# Reading a Minibinder Interface, Mutation by Mutation

We begin with a 64-residue minibinder that lays its second and third helices and its C-terminal tail against the target, a nuclear transport factor 2 family protein from Pseudomonadota.

Here is the target: MMKQASLQDWFEINGLFIRYATMLDHCDVEGVVGCFSASAFIESPVLGRFEGHAGIRDFAERTERVTRERKAQFRHVVSNVTAEVDGDKAKARCYLLDFYTCDGETELLSPGEYVCDLTRVGGQWLFDSRIVIMDKSFDVHM

And here is the starting binder: DTEERVAELRREFYRNTDDARFIRQFEIAIEFLADSGDSERLVRVAERFLRAARAGDNSVVVVF

The two are predicted to dock like this:
């Protein structure tokens, strides 16, 4: 039965969201991969789905390439973390503000949420899935 | 040929919008997806952007 996360589990789950956002912004590819279980996936309505550690590494590498080639900086600000836990499984979500700085101009790309299933492996919370929900998408009217 | 198809889609996209921010979102998405291993996904995403541009819908943004 899923229950509201304990203070300890919430602290660790909040730390997972922060670690993911920090690793991604710093282009630490293996740091990003390390946030995920072996069978996990990332899903975005625009960019599609990336499966397993190989897919997630590919996602992180592509993010690094765009960052480097555009001479840009992403800042993923995560907040409003909520989580429910049942043993070694959890469901969590957070708000996401993704800022993009390029050529001296900063803009908010999209407000939205990460919606996630988590699993505890070897005493560590990891993403089993990370799905982005965007406040607006061109597919919303289909 | 994927490169030819994407070039056609880019030309049509630029013909259907002049919104600088929307164009930037398109370019970021295409650059992110550029690779022979993602050619079908790249084409599908470019087609979705073109459809949005033709409909006058420039609200799409890239989110990682």
């Amino acid at each position: 039965m899923m229950k509201q996360a304990s203070l300890q589990d919430w602290f660790e789950i909040n730390g997972l969201f922060i670690r993911y956002a920090t690793m991604l912004d710093h282009c630490d590819v293996e740091g990003v991969v390390g946030c995920f279980s072996a069978s996990a996936f990332i899903e975005s309505p625009v960019l599609g789905r990336f499966e397993g550690h190989a897919g997630i590494r590919d996602f992180a590498e592509r993010t690094e390439r765009v960052t480097r080639e555009r001479k840009a900086q992403f800042r993923h600000v995560v907040s409003n973390v909520t989580a429910e836990v049942d043993g070694d499984k959890a469901k969590a979500r957070c708000y996401l503000l993704d800022f993009y700085t390029c050529d001296g101009e900063t803009e908010l790309l999209s407000p939205g949420e990460y919606v996630c299933d988590l699993t505890r492996v070897g005493g560590q919370w990891l993403f089993d899935s990370r799905i982005v929900i965007m406040d607006k998408s061109f597919d919303v009217h289909m | 040929d994927t490169e030819e198809r994407v070039a056609e889609l880019r030309r049509e996209f630029y013909r259907n919008t002049d919104d600088a921010r929307f164009i930037r979102q398109f370019e970021i998405a295409i650059e992110f997806l550029a690779d022979s291993g993602d050619s079908e996904r790249l084409v599908r995403v470019a087609e979705r952007f073109l459809r949005a541009a033709r409909a006058g819908d420039n609200s799409v943004v890239v989110v990682f």

However believable they look, all the structures and binding effects here are computed, and none is measured.

On the binder's second helix, Arg24 lies near the target's Arg70 and Glu107, while Phe32 settles among the target's Leu47, Phe50 and Phe59. The third helix rests against the target's Phe138. The tail ends in Phe64, which reaches the target's Phe74 and His76. Each trial mutates the best design so far, which we call the parent sequence.

## The third helix and the tail

Predicted affinity after R48K stands about level with that of the parent sequence, which we keep. On the third helix, Arg48 leans on the target's Phe138 and hydrogen-bonds to its Pro45 backbone. Lysine finds no lasting partner, so those contacts seem dispensable, or are offset by a new hydrogen bond from the tail to the target's Ser44.

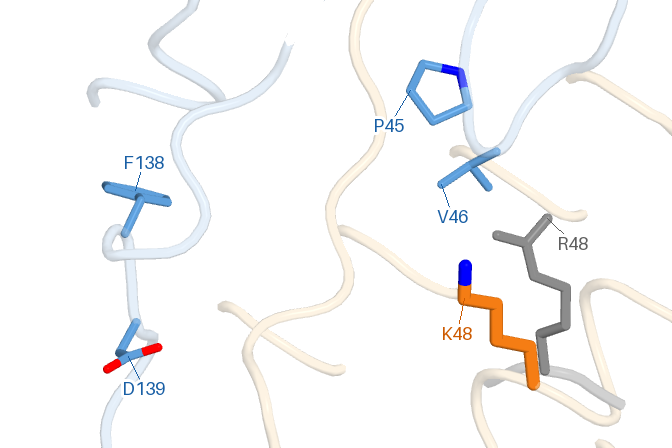
R48K beside the target's Pro45 and Phe138, with the old side chain gray, the new one orange and target residues blue. Only one of the repeated predictions is pictured each time, with dashes for its possible hydrogen bonds; the discussion ignores those that don't recur across predictions.

Let's talk about V62R. It is predicted to hurt binding. In the tail, Val62 touches the target's Leu47, whereas arginine lies along the target's Ser110, Pro111, Val132 and Met134. The binder's Val60 and Val63 both lose hydrophobic contacts, suggesting that a long, charged side chain disturbs the tail's fit on this largely nonpolar surface.

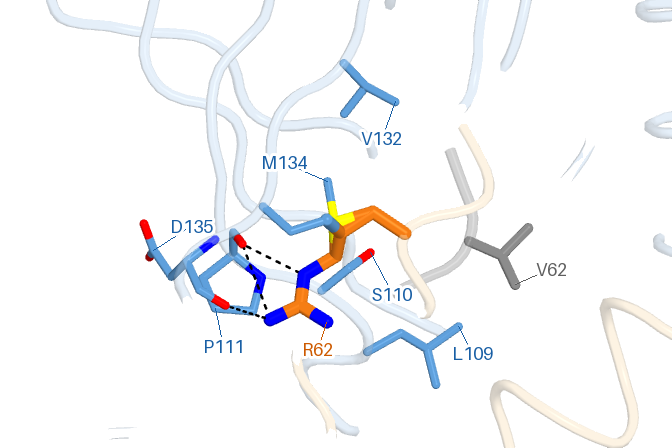
V62R near the target's Pro111, Val132 and Met134, with the old binder overlaid on the new pose.

## The end of the second helix and the loops

Think of F32V, A34R, D35E and D57E together as a large downgrade to predicted binding. The variant cannot be placed reliably, so its contacts are unknown. Valine might underfill the hydrophobic site of the binder's Phe32, and changing Asp35 might upset its salt bridge to the target's Arg62, but this trial cannot separate the causes.

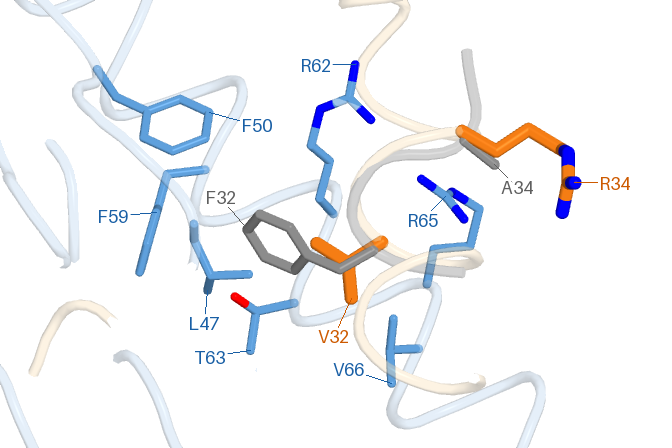
F32V and A34R overlaid on the earlier pose, near the target's Phe59, Arg62 and Arg65.

Modelled affinity after F32R alone stands far below that of the parent sequence. Again, no dependable bound structure emerges. The likely trouble is that a positive charge replaces a ring nestled among the target's hydrophobic side chains, right beside its positive Arg62.

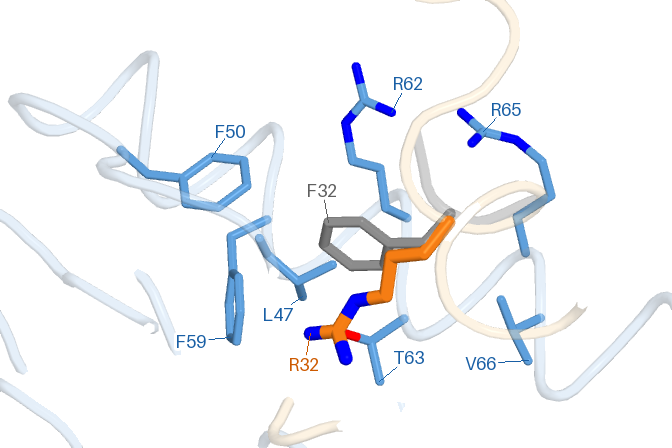
F32R with the target's Leu47, Phe50, Phe59 and Arg62.

Let's talk about D57R. It leaves predicted binding essentially unchanged. In the loop after the third helix, Asp57 contacts the target's Phe138, while arginine only grazes the target's Asp139 to His141. Tolerating a charge reversal suggests a peripheral position.

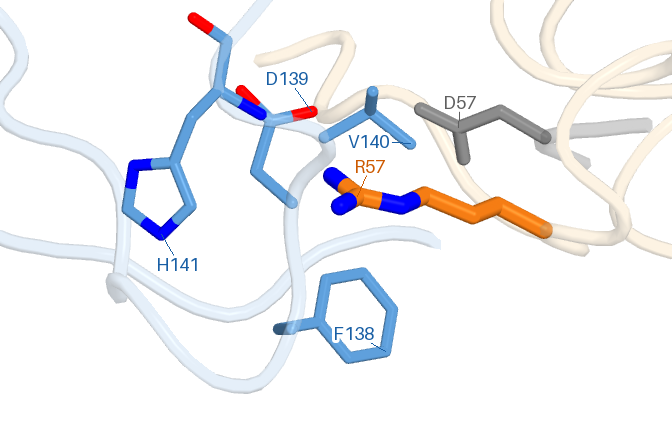
D57R beside the target's Phe138 through His141.

Think of A29L, F32Y, R51M and V61W as a downgrade to computed binding. The binder's Leu29 gains the target's Val46, and Tyr32 stays in the aromatic site, hydrogen-bonding to the target's Phe59 backbone. But Met51 lets go of the target's Met142, and Trp61 trades the target's Ser110 and Met134 for Lys136. The losses may outweigh the gains, though no mutation is isolated.

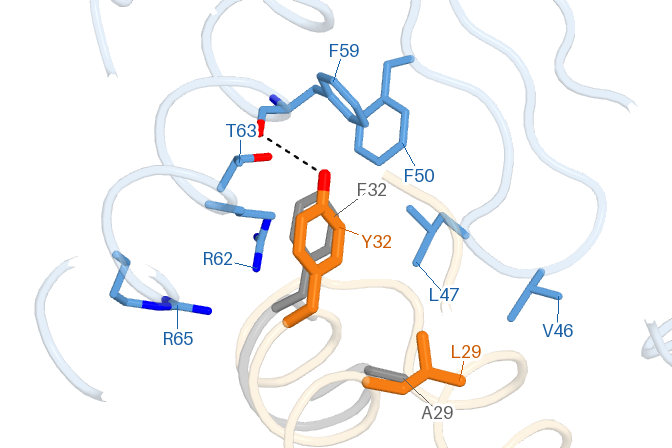
F32Y and A29L with the target's Val46, Leu47 and Phe59.

## Along the second helix and across to the tail

Predicted affinity after R24N stands above that of the parent sequence. The binder's Arg24 forms a salt bridge with the target's Glu107, but also sits close to the target's positive Arg70. Asparagine, shorter and neutral, hydrogen-bonds to both. Relief of charge repulsion is a plausible reason for the gain, and R24N is carried forward.

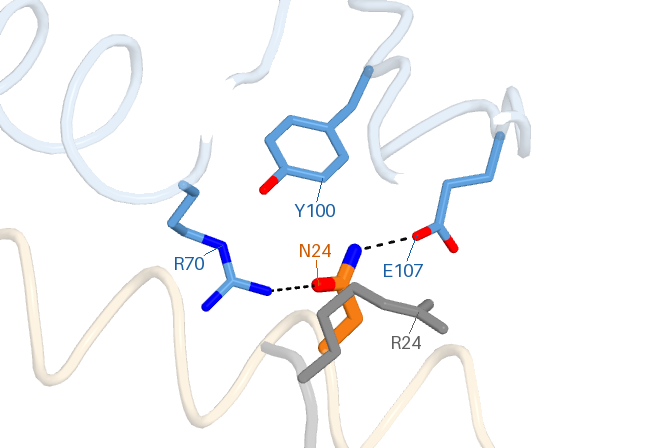
R24N with the target's Arg70, Tyr100 and Glu107.

Let's talk about I28S, D35E, R41L and V61F. Together they badly hurt modelled binding, and no trustworthy arrangement is found. In the parent sequence, Ile28 rests against the target's Arg70 and Tyr100, Arg41 hydrogen-bonds to the target's Val46 backbone, and Val61 meets the target's Phe138. Less hydrophobic surface, a missing hydrogen bond or a crowded tail could each contribute.

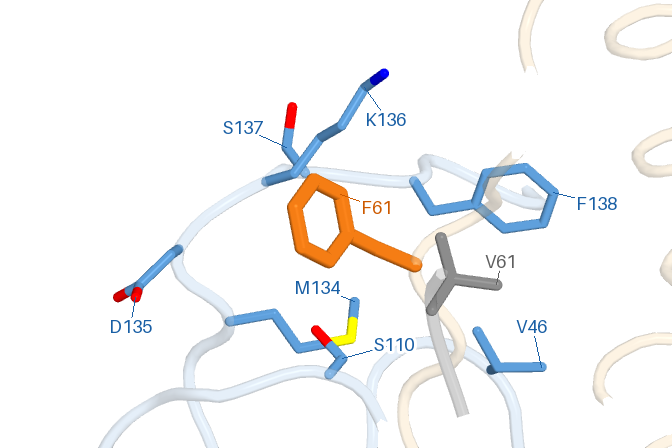
V61F overlaid on the earlier pose, near the target's Met134, Lys136 and Phe138.

Think of N24E, F32W, V63Y and F64Y as a steep downgrade to expected binding. The binder's Glu24 does form a salt bridge with the target's Arg70. However, Trp32 loses backbone hydrogen bonds to the target's Arg62 and Arg65, Tyr63 leaves the target's Ser110, and Tyr64 loses the target's Leu47, Phe59, Tyr114 and Arg130. The combined bulk may be more than these sites can hold.

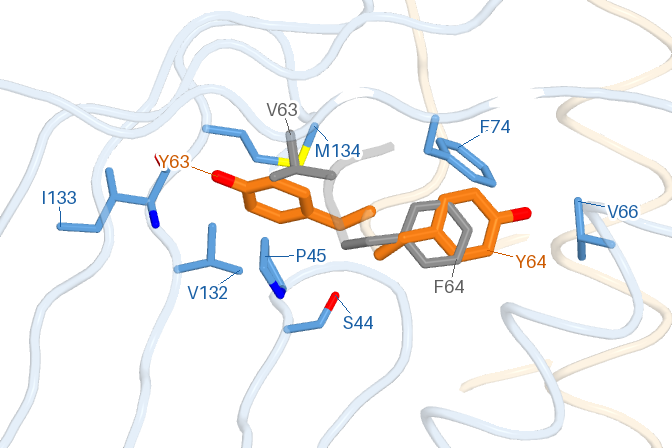
F64Y and V63Y among the target's Val66, Phe74, Val132 and Met134.

## The rim and the aromatic sites

Computed affinity after R44E stands below that of the parent sequence. On the third helix, Arg44 merely brushes the target's Val140 and His141, and glutamate has no stable partner, so direct contacts explain little. The cost may be indirect, since the binder's Asp57 loses a salt bridge to the target's Lys136.

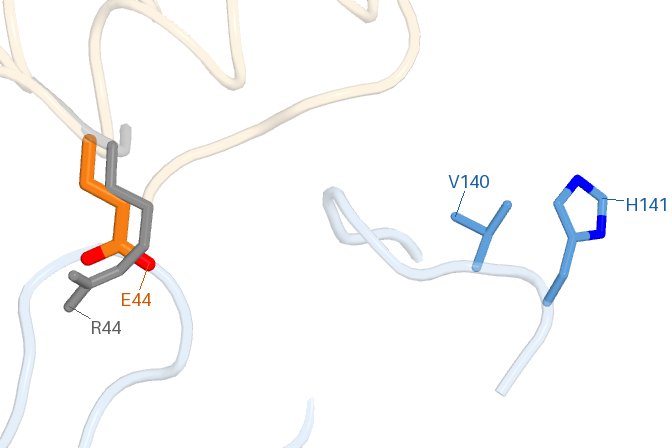
R44E near the target's Val140 and His141.

Let's talk about F64Q. It makes little difference to predicted binding, and the parent sequence keeps Phe64. Glutamine gives up the target's Leu47 and Phe59, but stays against its Phe74 and His76, hydrogen-bonds to its Thr63 and retains the backbone bond to its Arg130. A polar interaction apparently can make up for some hydrophobic contact here.

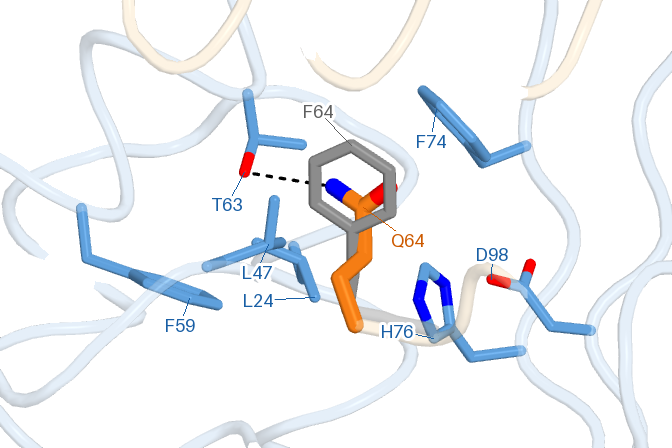
F64Q with the target's Thr63, Phe74 and His76.

Think of F32A as a major downgrade to modelled binding. Alanine keeps a backbone hydrogen bond to the target's Arg62, but all the ring's packing disappears, including that with the target's Leu47, Phe50 and Phe59. Since no charge is introduced this time, we can infer that filling this site matters in itself.

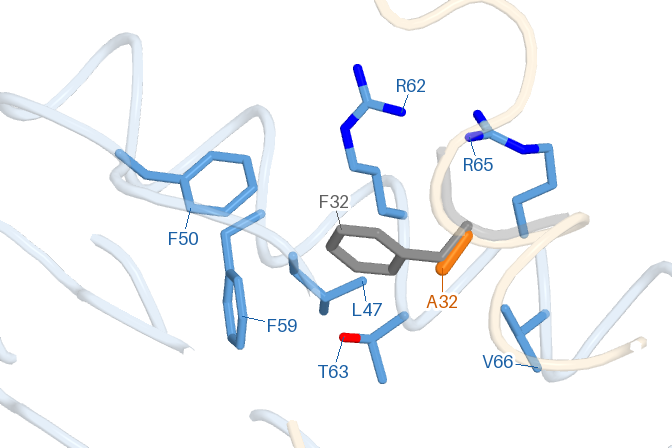
F32A with the target's Leu47, Phe50, Phe59 and Arg62.

Expected affinity after Q25L, R41K, R48F and F64Y stands below that of the parent sequence. The binder's Leu25 and Phe48 find hydrophobic partners in the target's Leu109 and Val46, respectively, and Lys41 bonds to the target's backbone at Leu47 instead of Val46. Meanwhile, Tyr64 loses the target's Phe59, Thr63 and His76. Its extra hydroxyl may fit poorly, but tyrosine is never tested there alone.

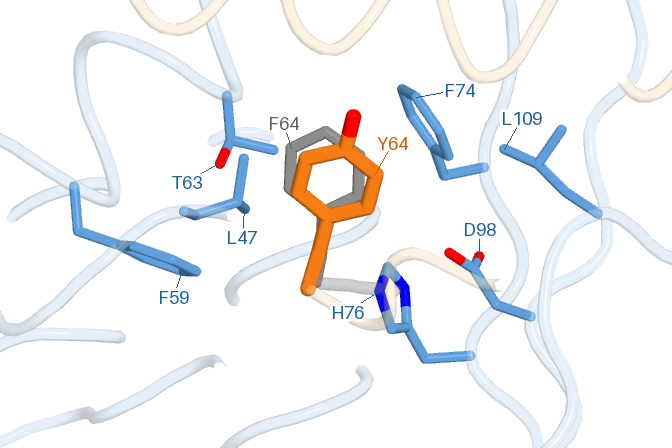
F64Y among the target's Phe59, Thr63, Phe74 and His76.

## The acidic patch and the tail's backbone

Let's talk about A20R, E31A, V61T and V63G. Together they are predicted to help binding, and all four join the parent sequence. Where the binder's Ala20 has no regular partner, arginine reaches the target's Glu105 and Glu107 to form salt bridges. Ala31 keeps the backbone bond to the target's Arg65 while removing a negative charge near the target's Glu69.

In the tail, Thr61 exchanges contact with the target's Phe138 for hydrogen bonds to its Lys136 backbone. Gly63 gives up valine's hydrophobic contacts, and its backbone bonds to the target's Ser44. Better charge matching and a better-seated tail are both reasonable explanations, and the credit belongs to the group.

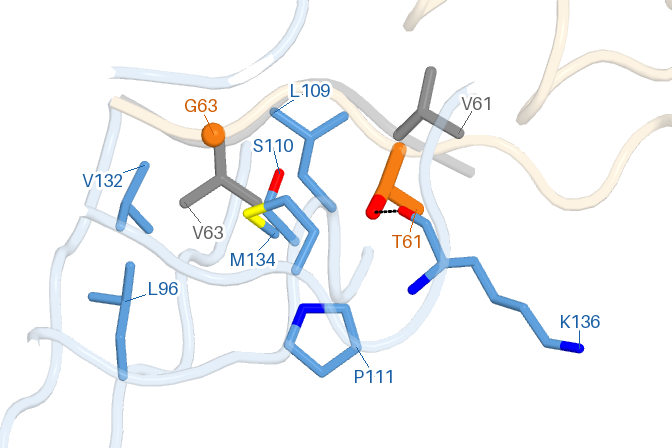
V63G and V61T near the target's Ser110, Val132, Met134 and Lys136.

## The helix ends

Think of F32L, L33Q, A34F and V62A as a severe downgrade to predicted binding. The binder's Leu32 still touches the target's Leu47 but misses its Phe50 and Phe59. Gln33 gains a hydrogen bond to the target's Arg62 as the binder's Phe34 loses one, and Ala62 scarcely reaches the target's Leu47. This fits a need for a ring at binder position 32, though the other mutations may share the cost.

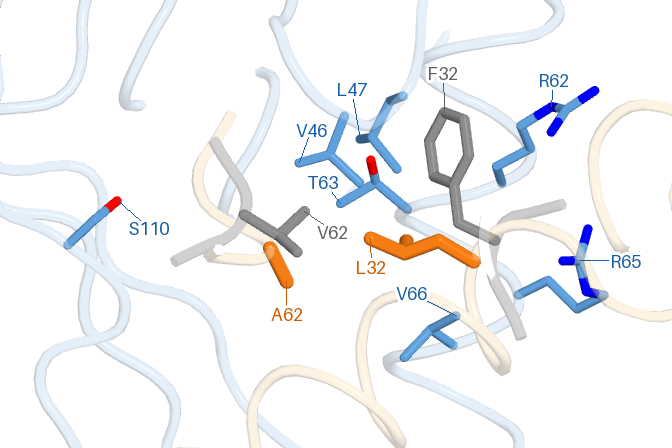
F32L and V62A with the target's Leu47, Arg62 and Val66.

Computed affinity after R54K stands roughly level with that of the parent sequence, so Arg54 stays. Neither side chain engages the target from this third-helix position, and the charge is conserved. A salt bridge appears between the binder's Asp57 and the target's Lys136, without evident benefit.

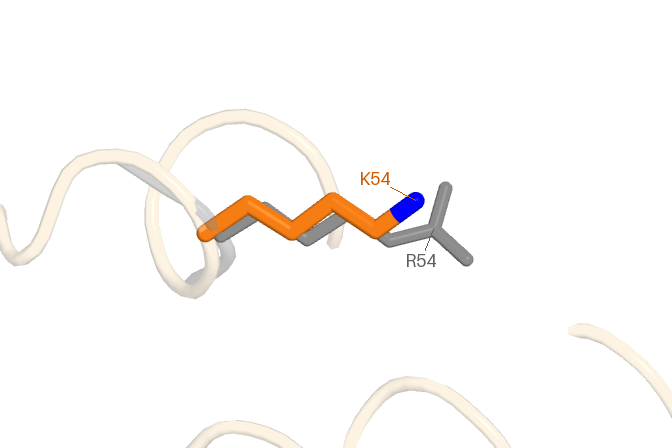
R54K, with no target residue near enough to draw.

## The whole interface

The best design overall carries A20R, R24N, E31A, V61T and V63G. It is predicted to bind far better than the starting design, and its interface is modelled with confidence.

Its sequence is: DTEERVAELRREFYRNTDDRRFINQFEIAIAFLADSGDSERLVRVAERFLRAARAGDNSVTVGF

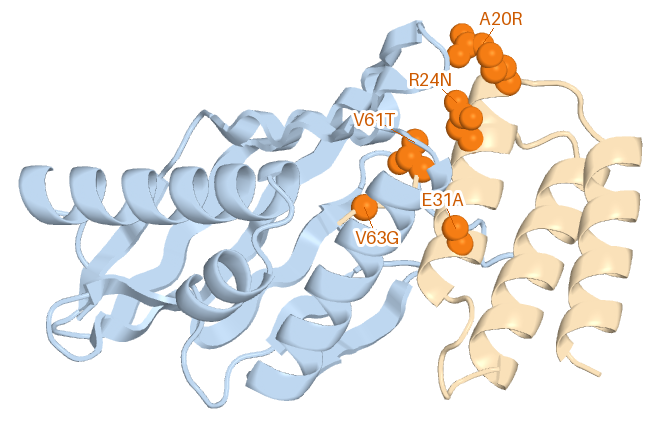
The final complex, with the target pale blue, the binder pale orange and side chains that differ from the start as orange spheres.

So what does this target want? Most clearly, the predictions favor phenylalanine at binder position 32, against the target's Leu47, Phe50 and Phe59. They also favor neutral, hydrogen-bonding asparagine over arginine at binder position 24. As a package, they favor arginine at 20 facing the acidic patch, small uncharged alanine at 31, and threonine at 61 with glycine at 63 in a hydrogen-bonded tail.

Hydrophobic contacts from the binder's Ile28 and Val62 support the modelled interface, while position 64 accepts phenylalanine or glutamine. The predictions argue against shrinking or charging binder position 32, placing arginine at 62 or glutamate at 44, and, more tentatively, enlarging several snugly fitted side chains at once.